Researcher: This site on the DUF2383 domain-containing protein from Cytophagales mixes nonpolar side chains with acidic and basic ones across a mostly helical surface. A binder has to cover the former without stranding the charges away from water. What suits such a surface?

The target sequence is: MNVKETRGEVLDQLNKLLTSAHDAEKGYQEAAENVKDAELKSLFLAQSRERAEFGQELDREIRALGGDPEGGTSLASDLHRAWINIKSAVSGSTDKAVAEECQRGDAEALDEYRDVLEQTDIAASTRELLLRQKSKVESAHATMGRLALVV

The starting minibinder is: SMKEELIRLRNRIAEKIRKAEDGEVRAKFKELYDRVARAIEDADDDDDDDDIDKYVNLVVDFRIILKQS

This is the structural model for those sequences.
Amino acid sequence: MNVKETRGEVLDQLNKLLTSAHDAEKGYQEAAENVKDAELKSLFLAQSRERAEFGQELDREIRALGGDPEGGTSLASDLHRAWINIKSAVSGSTDKAVAEECQRGDAEALDEYRDVLEQTDIAASTRELLLRQKSKVESAHATMGRLALVV
Amino acid sequence: SMKEELIRLRNRIAEKIRKAEDGEVRAKFKELYDRVARAIEDADDDDDDDDIDKYVNLVVDFRIILKQS
Repeated sequence: MNVKETRGEVLDQLNKLLTSAHDAEKGYQEAAENVKDAELKSLFLAQSRERAEFGQELDREIRALGGDPEGGTSLASDLHRAWINIKSAVSGSTDKAVAEECQRGDAEALDEYRDVLEQTDIAASTRELLLRQKSKVESAHATMGRLALVV
Repeated sequence: SMKEELIRLRNRIAEKIRKAEDGEVRAKFKELYDRVARAIEDADDDDDDDDIDKYVNLVVDFRIILKQS
């Protein structure tokens, strides 16, 4: 097994998750801007902060492995597909539509966590970090589904 | 901080308790009030993943009761 090649693959996958965390941070920030209810704004801002924290954790993990974080969002003109719809949803939509777009964005993030976690060469400490983050995204995904049913 | 947000939520729930005309709805808000009060006791100034999750779920539970009322 080539250690350099394996580390490069892990770093690429961690950078994909870092981009996903930044997309979610921005997506939840947009969600907060597009609802009027103070509790809903605070809920979305809290989720945005959690995703910013995931980004910081991933940034540190990438640096600890000797990599350089490449953590922008998805291309500025091509925002992550699920998150791009928040602005579109509110032009003729309700708080329900905003919650549903957040739910879809988290579902895509979960797919990405799953793909990375299926790697056999992830160090145990890296794996624990990703499992913890994935667990929080799973909770948020379920919570956004519950929210969509009551707004 | 999440503690500050929890305190604001508790105040909103207290308003709903005072204004509730339905005894069952009032009881649900009272139960939620107690859950939020316990979360405030457990929270510190350094928010963590569990504090954020707790707050978000309590807000959703608040919205569920509002829809039922």

Modeller: The binder lays its third helix along the site, with further contacts from its first. Every structure I describe, and every gain, loss or tie, is computed rather than measured.

Researcher: Binder I64, in the third helix, rests against target V150. Does I64->V make the association less stable?

Modeller: No, it is predicted to become more stable, and V64 is carried forward. Valine is one carbon smaller and still meets target V150, so the contacts don't explain the gain.

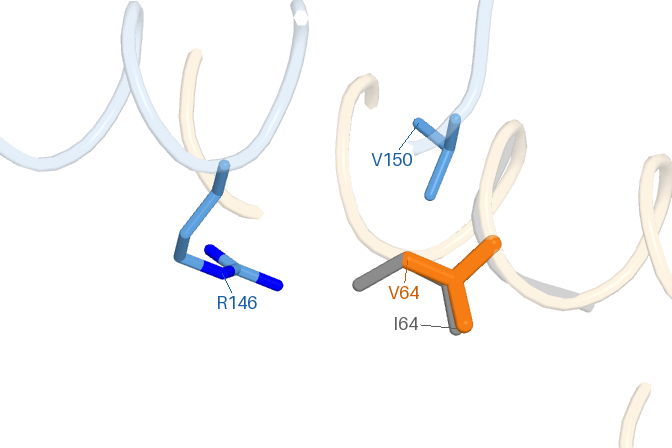
Binder I64->V is shown with the old side chain in gray, the new one in orange, and target R146 and V150 in blue. Each close-up shows one of several predicted models, with close polar atoms joined by dashes; the discussion ignores those that don't recur across predictions.

Researcher: Binder E5 hydrogen-bonds to target S42, binder D49 pairs with target R132 and touches K136, and the binder's terminal S69 has no lasting contact. How does E5->S/D49->S/S69->Q rank against the running best?

Modeller: They look equivalent in predicted binding, so the running best stays. S5 keeps the bond to target S42, while S49 hydrogen-bonds to target E50. That new bond may offset the lost salt bridge.

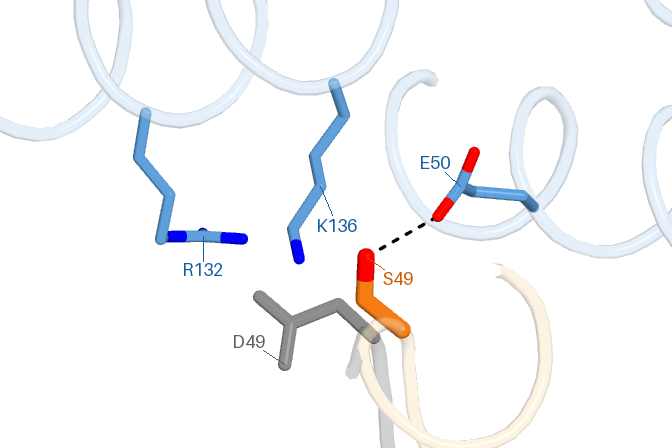
Binder D49->S is shown with target E50, R132 and K136.

Researcher: Does the binder bind better with E5->T, at the first-helix position that bonds to target S42?

Modeller: No, the prediction is far worse, and E5 stays. Threonine only grazes target S42. Binder M2 and D49 lose contacts too, although binder Y55 and K67 gain some. A short, beta-branched side chain may sit poorly in this helix, missing the hydrogen bond and shifting the binder.

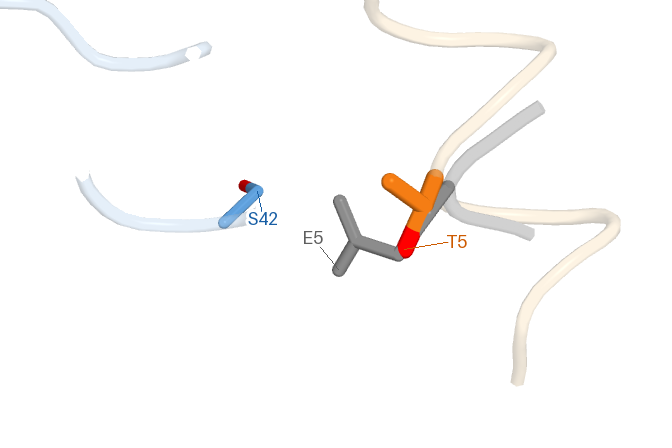
Binder E5->T is shown with target S42.

Researcher: Binder D49, early in the third helix, contacts target R132 and K136. How would D49->S alone change the interaction?

Modeller: It likely wouldn't, by the prediction, so the edit is not kept. Serine still touches target K136 and trades the R132 salt bridge for a hydrogen bond to E50. With both charges nearby on the target, an acid and a neutral hydroxyl may be similarly acceptable.

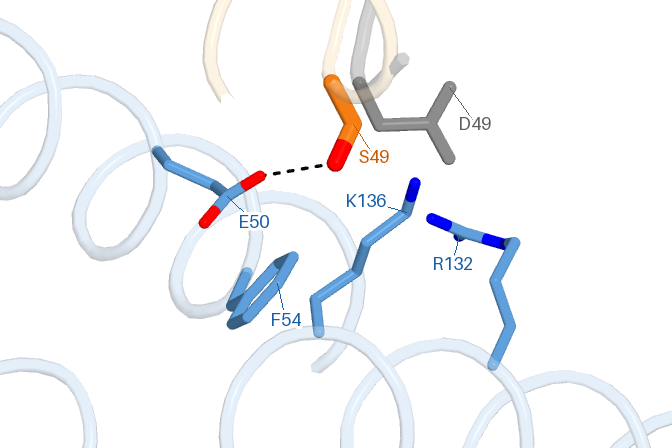
Binder D49->S is shown with target E50, F54, R132 and K136.

Researcher: Binder L9 brushes target E39, binder R12 lies against it and forms a salt bridge, and binder F62 touches it too. Which way does affinity move with L9->I/R12->A/F62->L?

Modeller: Predicted affinity falls steeply, and the variant is dropped. It has no reliable placement on the target, so there are no new contacts to read. Changing the residues around target E39 together may remove an anchor, but no single edit can be blamed.

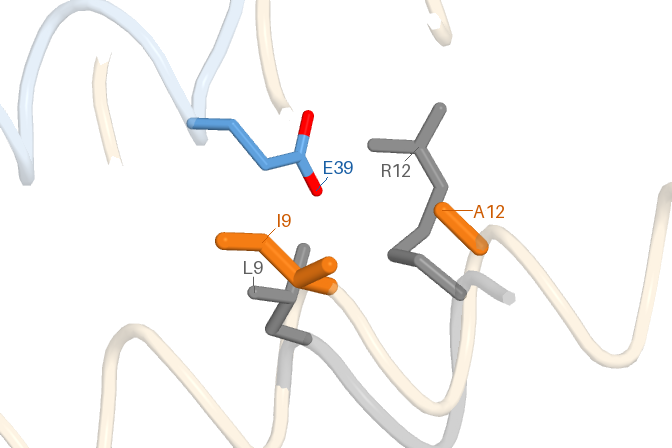
Binder R12->A and L9->I are shown near target E39, with the variant laid onto the earlier design's pose.

Researcher: Binder R63, in the third helix, forms a salt bridge with target D37 and leans on L40. Does R63->F make the association less stable?

Modeller: No, the modelled association becomes more stable, and F63 joins V64 in the running best. The ring contacts target D37, E39, L40, L147 and V151. Binder L9 and Y55 gain contacts with target E39, while binder R12 loses its salt bridge there. Covering the nonpolar patch probably repays the lost charge pairs.

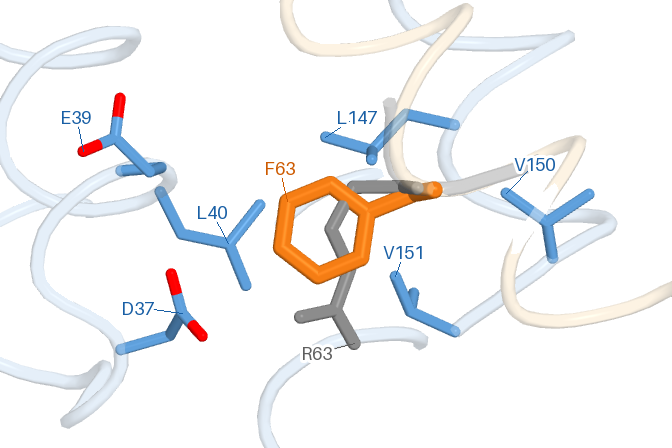
Binder R63->F is shown with target D37, E39, L40, L147, V150 and V151.

Researcher: Binder V56, midway along that helix, sits against target L43 and Q47. Which binds more strongly, V56->L or the running best?

Modeller: Neither, as computed, so V56 stays. Leucine reaches the same target residues, while binder M2 and I52 lose target A46 and binder Y55 loses its bond to target E39. The extra bulk seems tolerated without benefit.

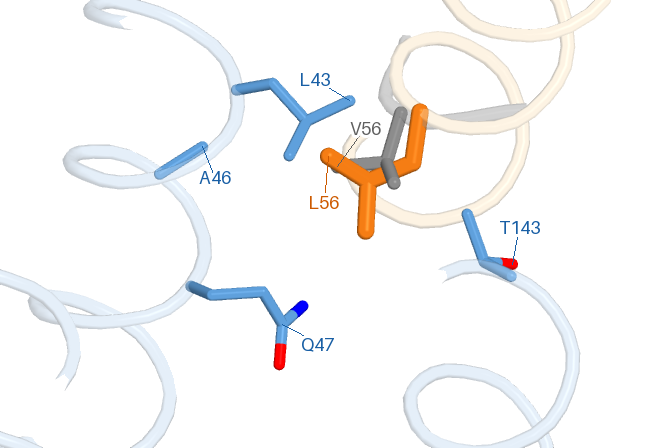
Binder V56->L is shown with target L43, A46, Q47 and T143.

Researcher: Binder D49 contacts target R132 and K136, but also lies near the target's acidic E50 and E53. Is binding better with D49->E?

Modeller: No, it is predicted to be about the same, and D49 stays. Glutamate keeps the bridge to target R132 and lies against E50, F54 and K136, while binder R8 gains a bond to the backbone of target A38. The charge sits near target E50 and E57, so repulsion may cancel the added contact.

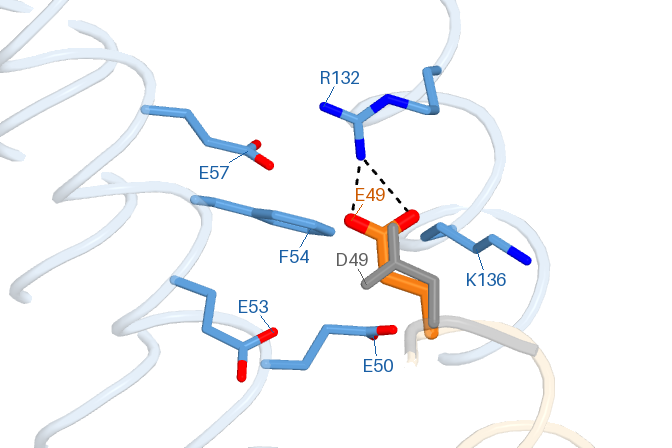
Binder D49->E is shown with target E50, E53, F54, E57, R132 and K136.

Researcher: Binder V64 touches target V150. How would restoring isoleucine, V64->I, change the interaction?

Modeller: No real change is predicted, and V64 remains. Isoleucine also meets target V150. Valine's earlier advantage doesn't reappear beside binder F63, so it may depend on its neighbours, though the contacts don't show how.

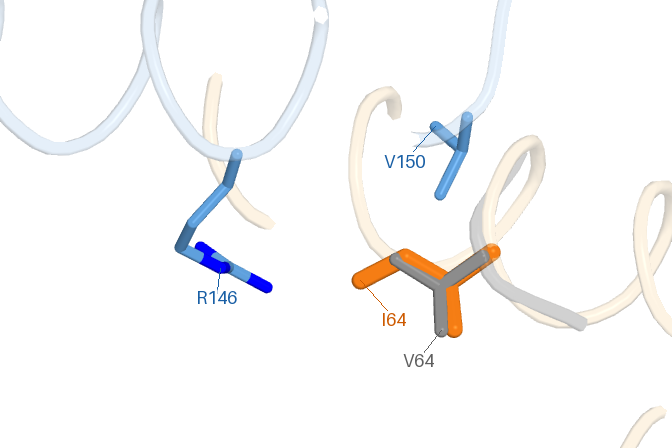
Binder V64->I is shown with target R146 and V150.

Researcher: Binder E5 bonds to target S42, binder R12 now pairs with target D37 and touches E39, and binder V60 meets target T143, R146 and L147. Where does affinity go with E5->D/R12->A/V60->I?

Modeller: Sharply downward in the prediction, so none is kept. D5 retains target S42 and adds a salt bridge to R49, but A12 scarcely reaches target E39 and I60 loses target T143. Binder M2, L9 and Y55 also lose contacts. Both variants containing R12->A fare badly, which suggests the arginine matters, but neither isolates it.

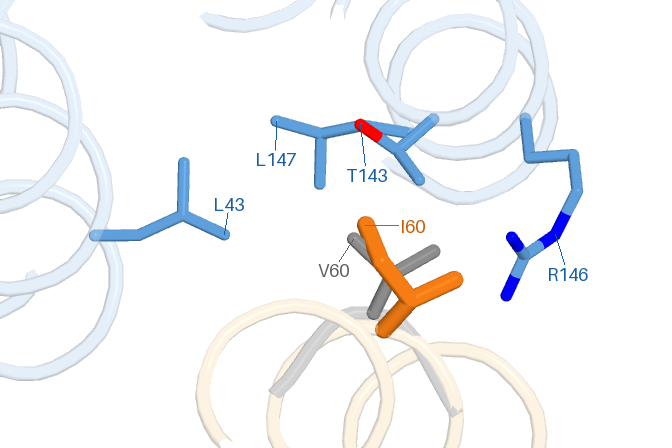
Binder V60->I is shown with target L43, T143, R146 and L147.

Researcher: E5->R reverses the charge of the binder residue bonded to target S42. Does that make the association less stable?

Modeller: No, computed stability is about the same, and E5 stays. Arginine keeps the hydrogen bond and touches target A46, which binder M2 lets go. Hydrogen bonding seems more important here than the sign of the charge.

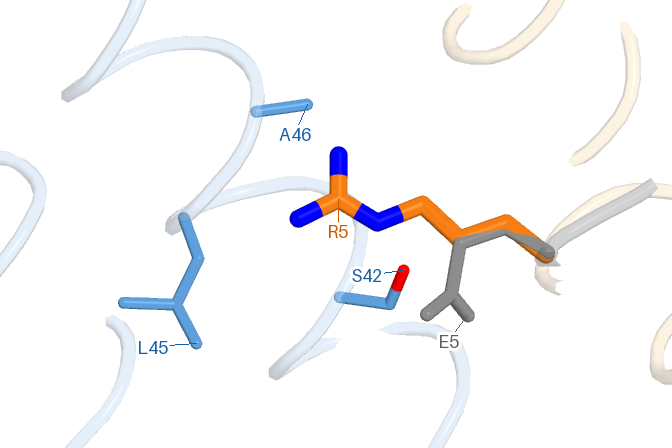
Binder E5->R is shown with target S42, L45 and A46.

Researcher: Binder F63 covers target D37, E39, L40, L147 and V151. Which binds more strongly, F63->S or the running best?

Modeller: The running best is predicted to be stronger, so F63 stays. Serine makes only glancing contact with target L40, L147 and V150. Binder R12 switches its salt bridge from target D37 to E39, and binder L9 and Y55 lose their contacts with that glutamate. Since phenylalanine outranks both arginine and serine, this patch appears to reward nonpolar bulk.

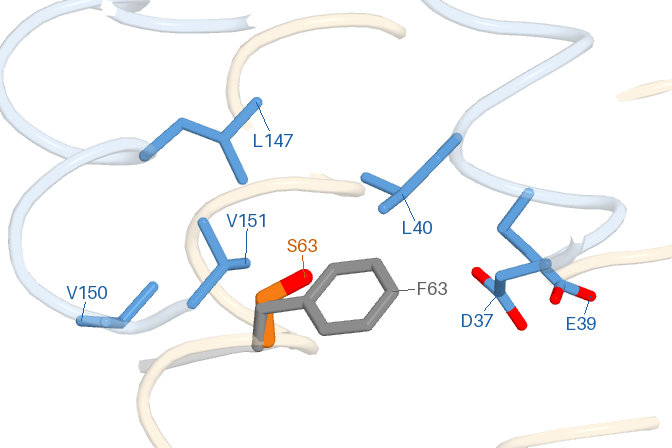
Binder F63->S is shown with target D37, E39, L40, L147, V150 and V151.

Researcher: Binder M2 touches target A46, binder L9 touches target E39, and binder N57 hydrogen-bonds to target T143 and R146. Is binding better with M2->F/L9->F/N57->L?

Modeller: No, predicted binding is worse, and the variant is set aside. F2 makes no lasting contact, F9 still meets target E39, and L57 only skims target T143 and R146. Leucine's side chain cannot replace the amide's hydrogen bonds, a plausible cost, but the edits come together and contacts also shift at binder R12, D49 and Y55.

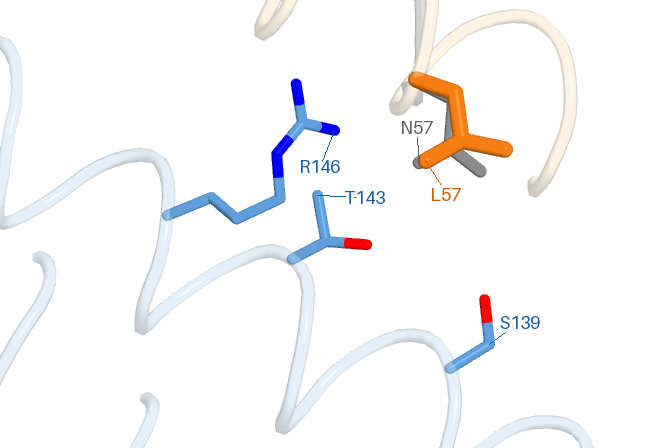
Binder N57->L is shown with target S139, T143 and R146.

Researcher: How would E5->Q, which removes the charge from the binder residue bonded to target S42, change the interaction?

Modeller: It is expected to make little difference, so E5 remains. Glutamine preserves that bond. Binder M2, L9 and R12 lose some packing, while R12 gains a salt bridge to target E39. Again, the bond to target S42 seems not to need an acid.

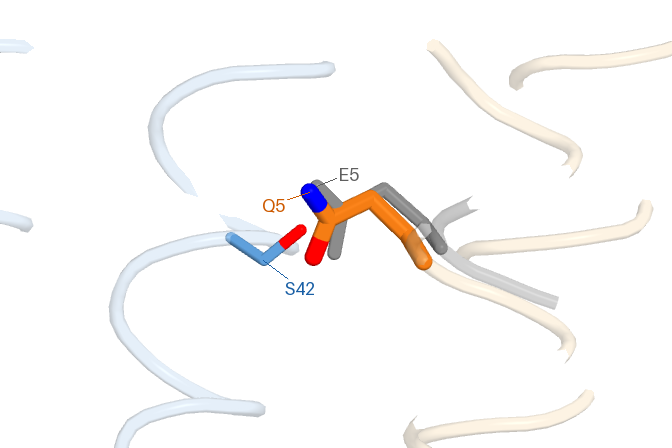
Binder E5->Q is shown with target S42.

Researcher: Binder M2 rests on target A46, and binder E41, in the second helix, has no lasting target contact. Binder D49 contacts target R132 and K136, close to E50 and E53. Which way does affinity move with M2->T/E41->A/D49->S?

Modeller: Predicted affinity moves upward, and all three edits are carried forward. T2 hydrogen-bonds to target R49, A41 still has no steady partner, and S49 lies against target E50. Binder E5 and R12 gain salt bridges to target R49 and E39 respectively, while binder Y55 loses its bond to the latter. New polar contacts and less repulsion may both help. D49->S alone is neutral on an earlier design, and no single edit can take the credit.

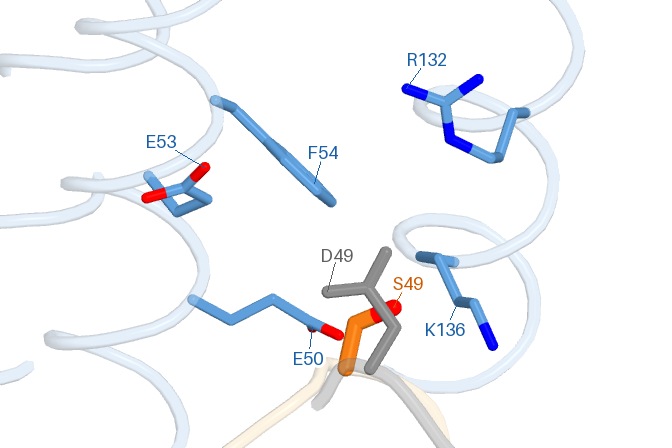
Binder D49->S is shown with target E50, E53, F54, R132 and K136.

Researcher: Binder I52, in the third helix, sits against target A46 and E50. Does I52->N make the association less stable?

Modeller: Yes, it is predicted to be less stable, so I52 stays. Asparagine only brushes target A46, Q47, R49 and E50. Binder T2 and D47 lose their links to target R49, and binder E5 touches target S42 without its hydrogen bond. Isoleucine's nonpolar bulk probably seats this end of the helix and helps align the surrounding polar groups.

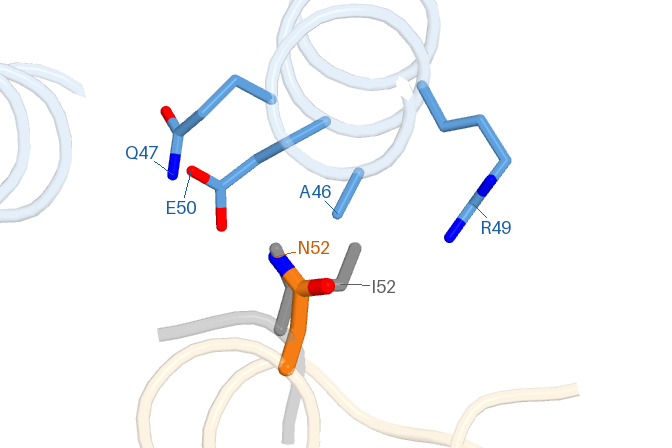
Binder I52->N is shown with target A46, Q47, R49 and E50.

Researcher: Which design is best overall?

Modeller: The one carrying M2->T/E41->A/D49->S/R63->F/I64->V. Its predicted binding is far better than the start's, and its interface is modelled with confidence.

Its sequence is: STKEELIRLRNRIAEKIRKAEDGEVRAKFKELYDRVARAIADADDDDDSDDIDKYVNLVVDFFVILKQS

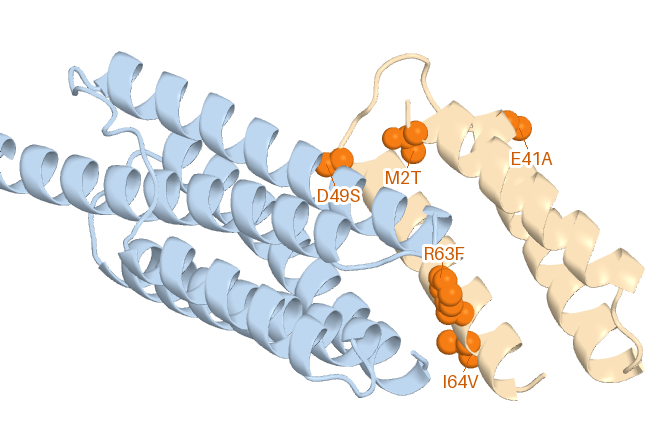
The final complex is shown with the target in pale blue, the binder in pale orange, and side chains that differ from the start as orange spheres.

Researcher: What does this target want from a binder?

Modeller: The predictions favor a nonpolar face on the binder's third helix. The clearest evidence is for an aromatic ring at binder position 63, over target L40 and V151, and a hydrophobic residue at binder position 52, against target A46. Binder V56, V59, V60 and V64 complete that face, with no gain from slightly larger residues at 56 or 64.

Around it, they favor matched polar partners: binder R12 with target D37 and E39, binder N57 with target T143 and R146, and binder T2 with target R49, though support for these comes from combined edits. Binder position 5 accepts glutamate, glutamine or arginine, each bonding to target S42, and binder position 49 tolerates an acid or serine.

On the binder, the predictions argue against threonine at 5, small polar residues at 52 or 63, and combinations that strip out R12 or N57.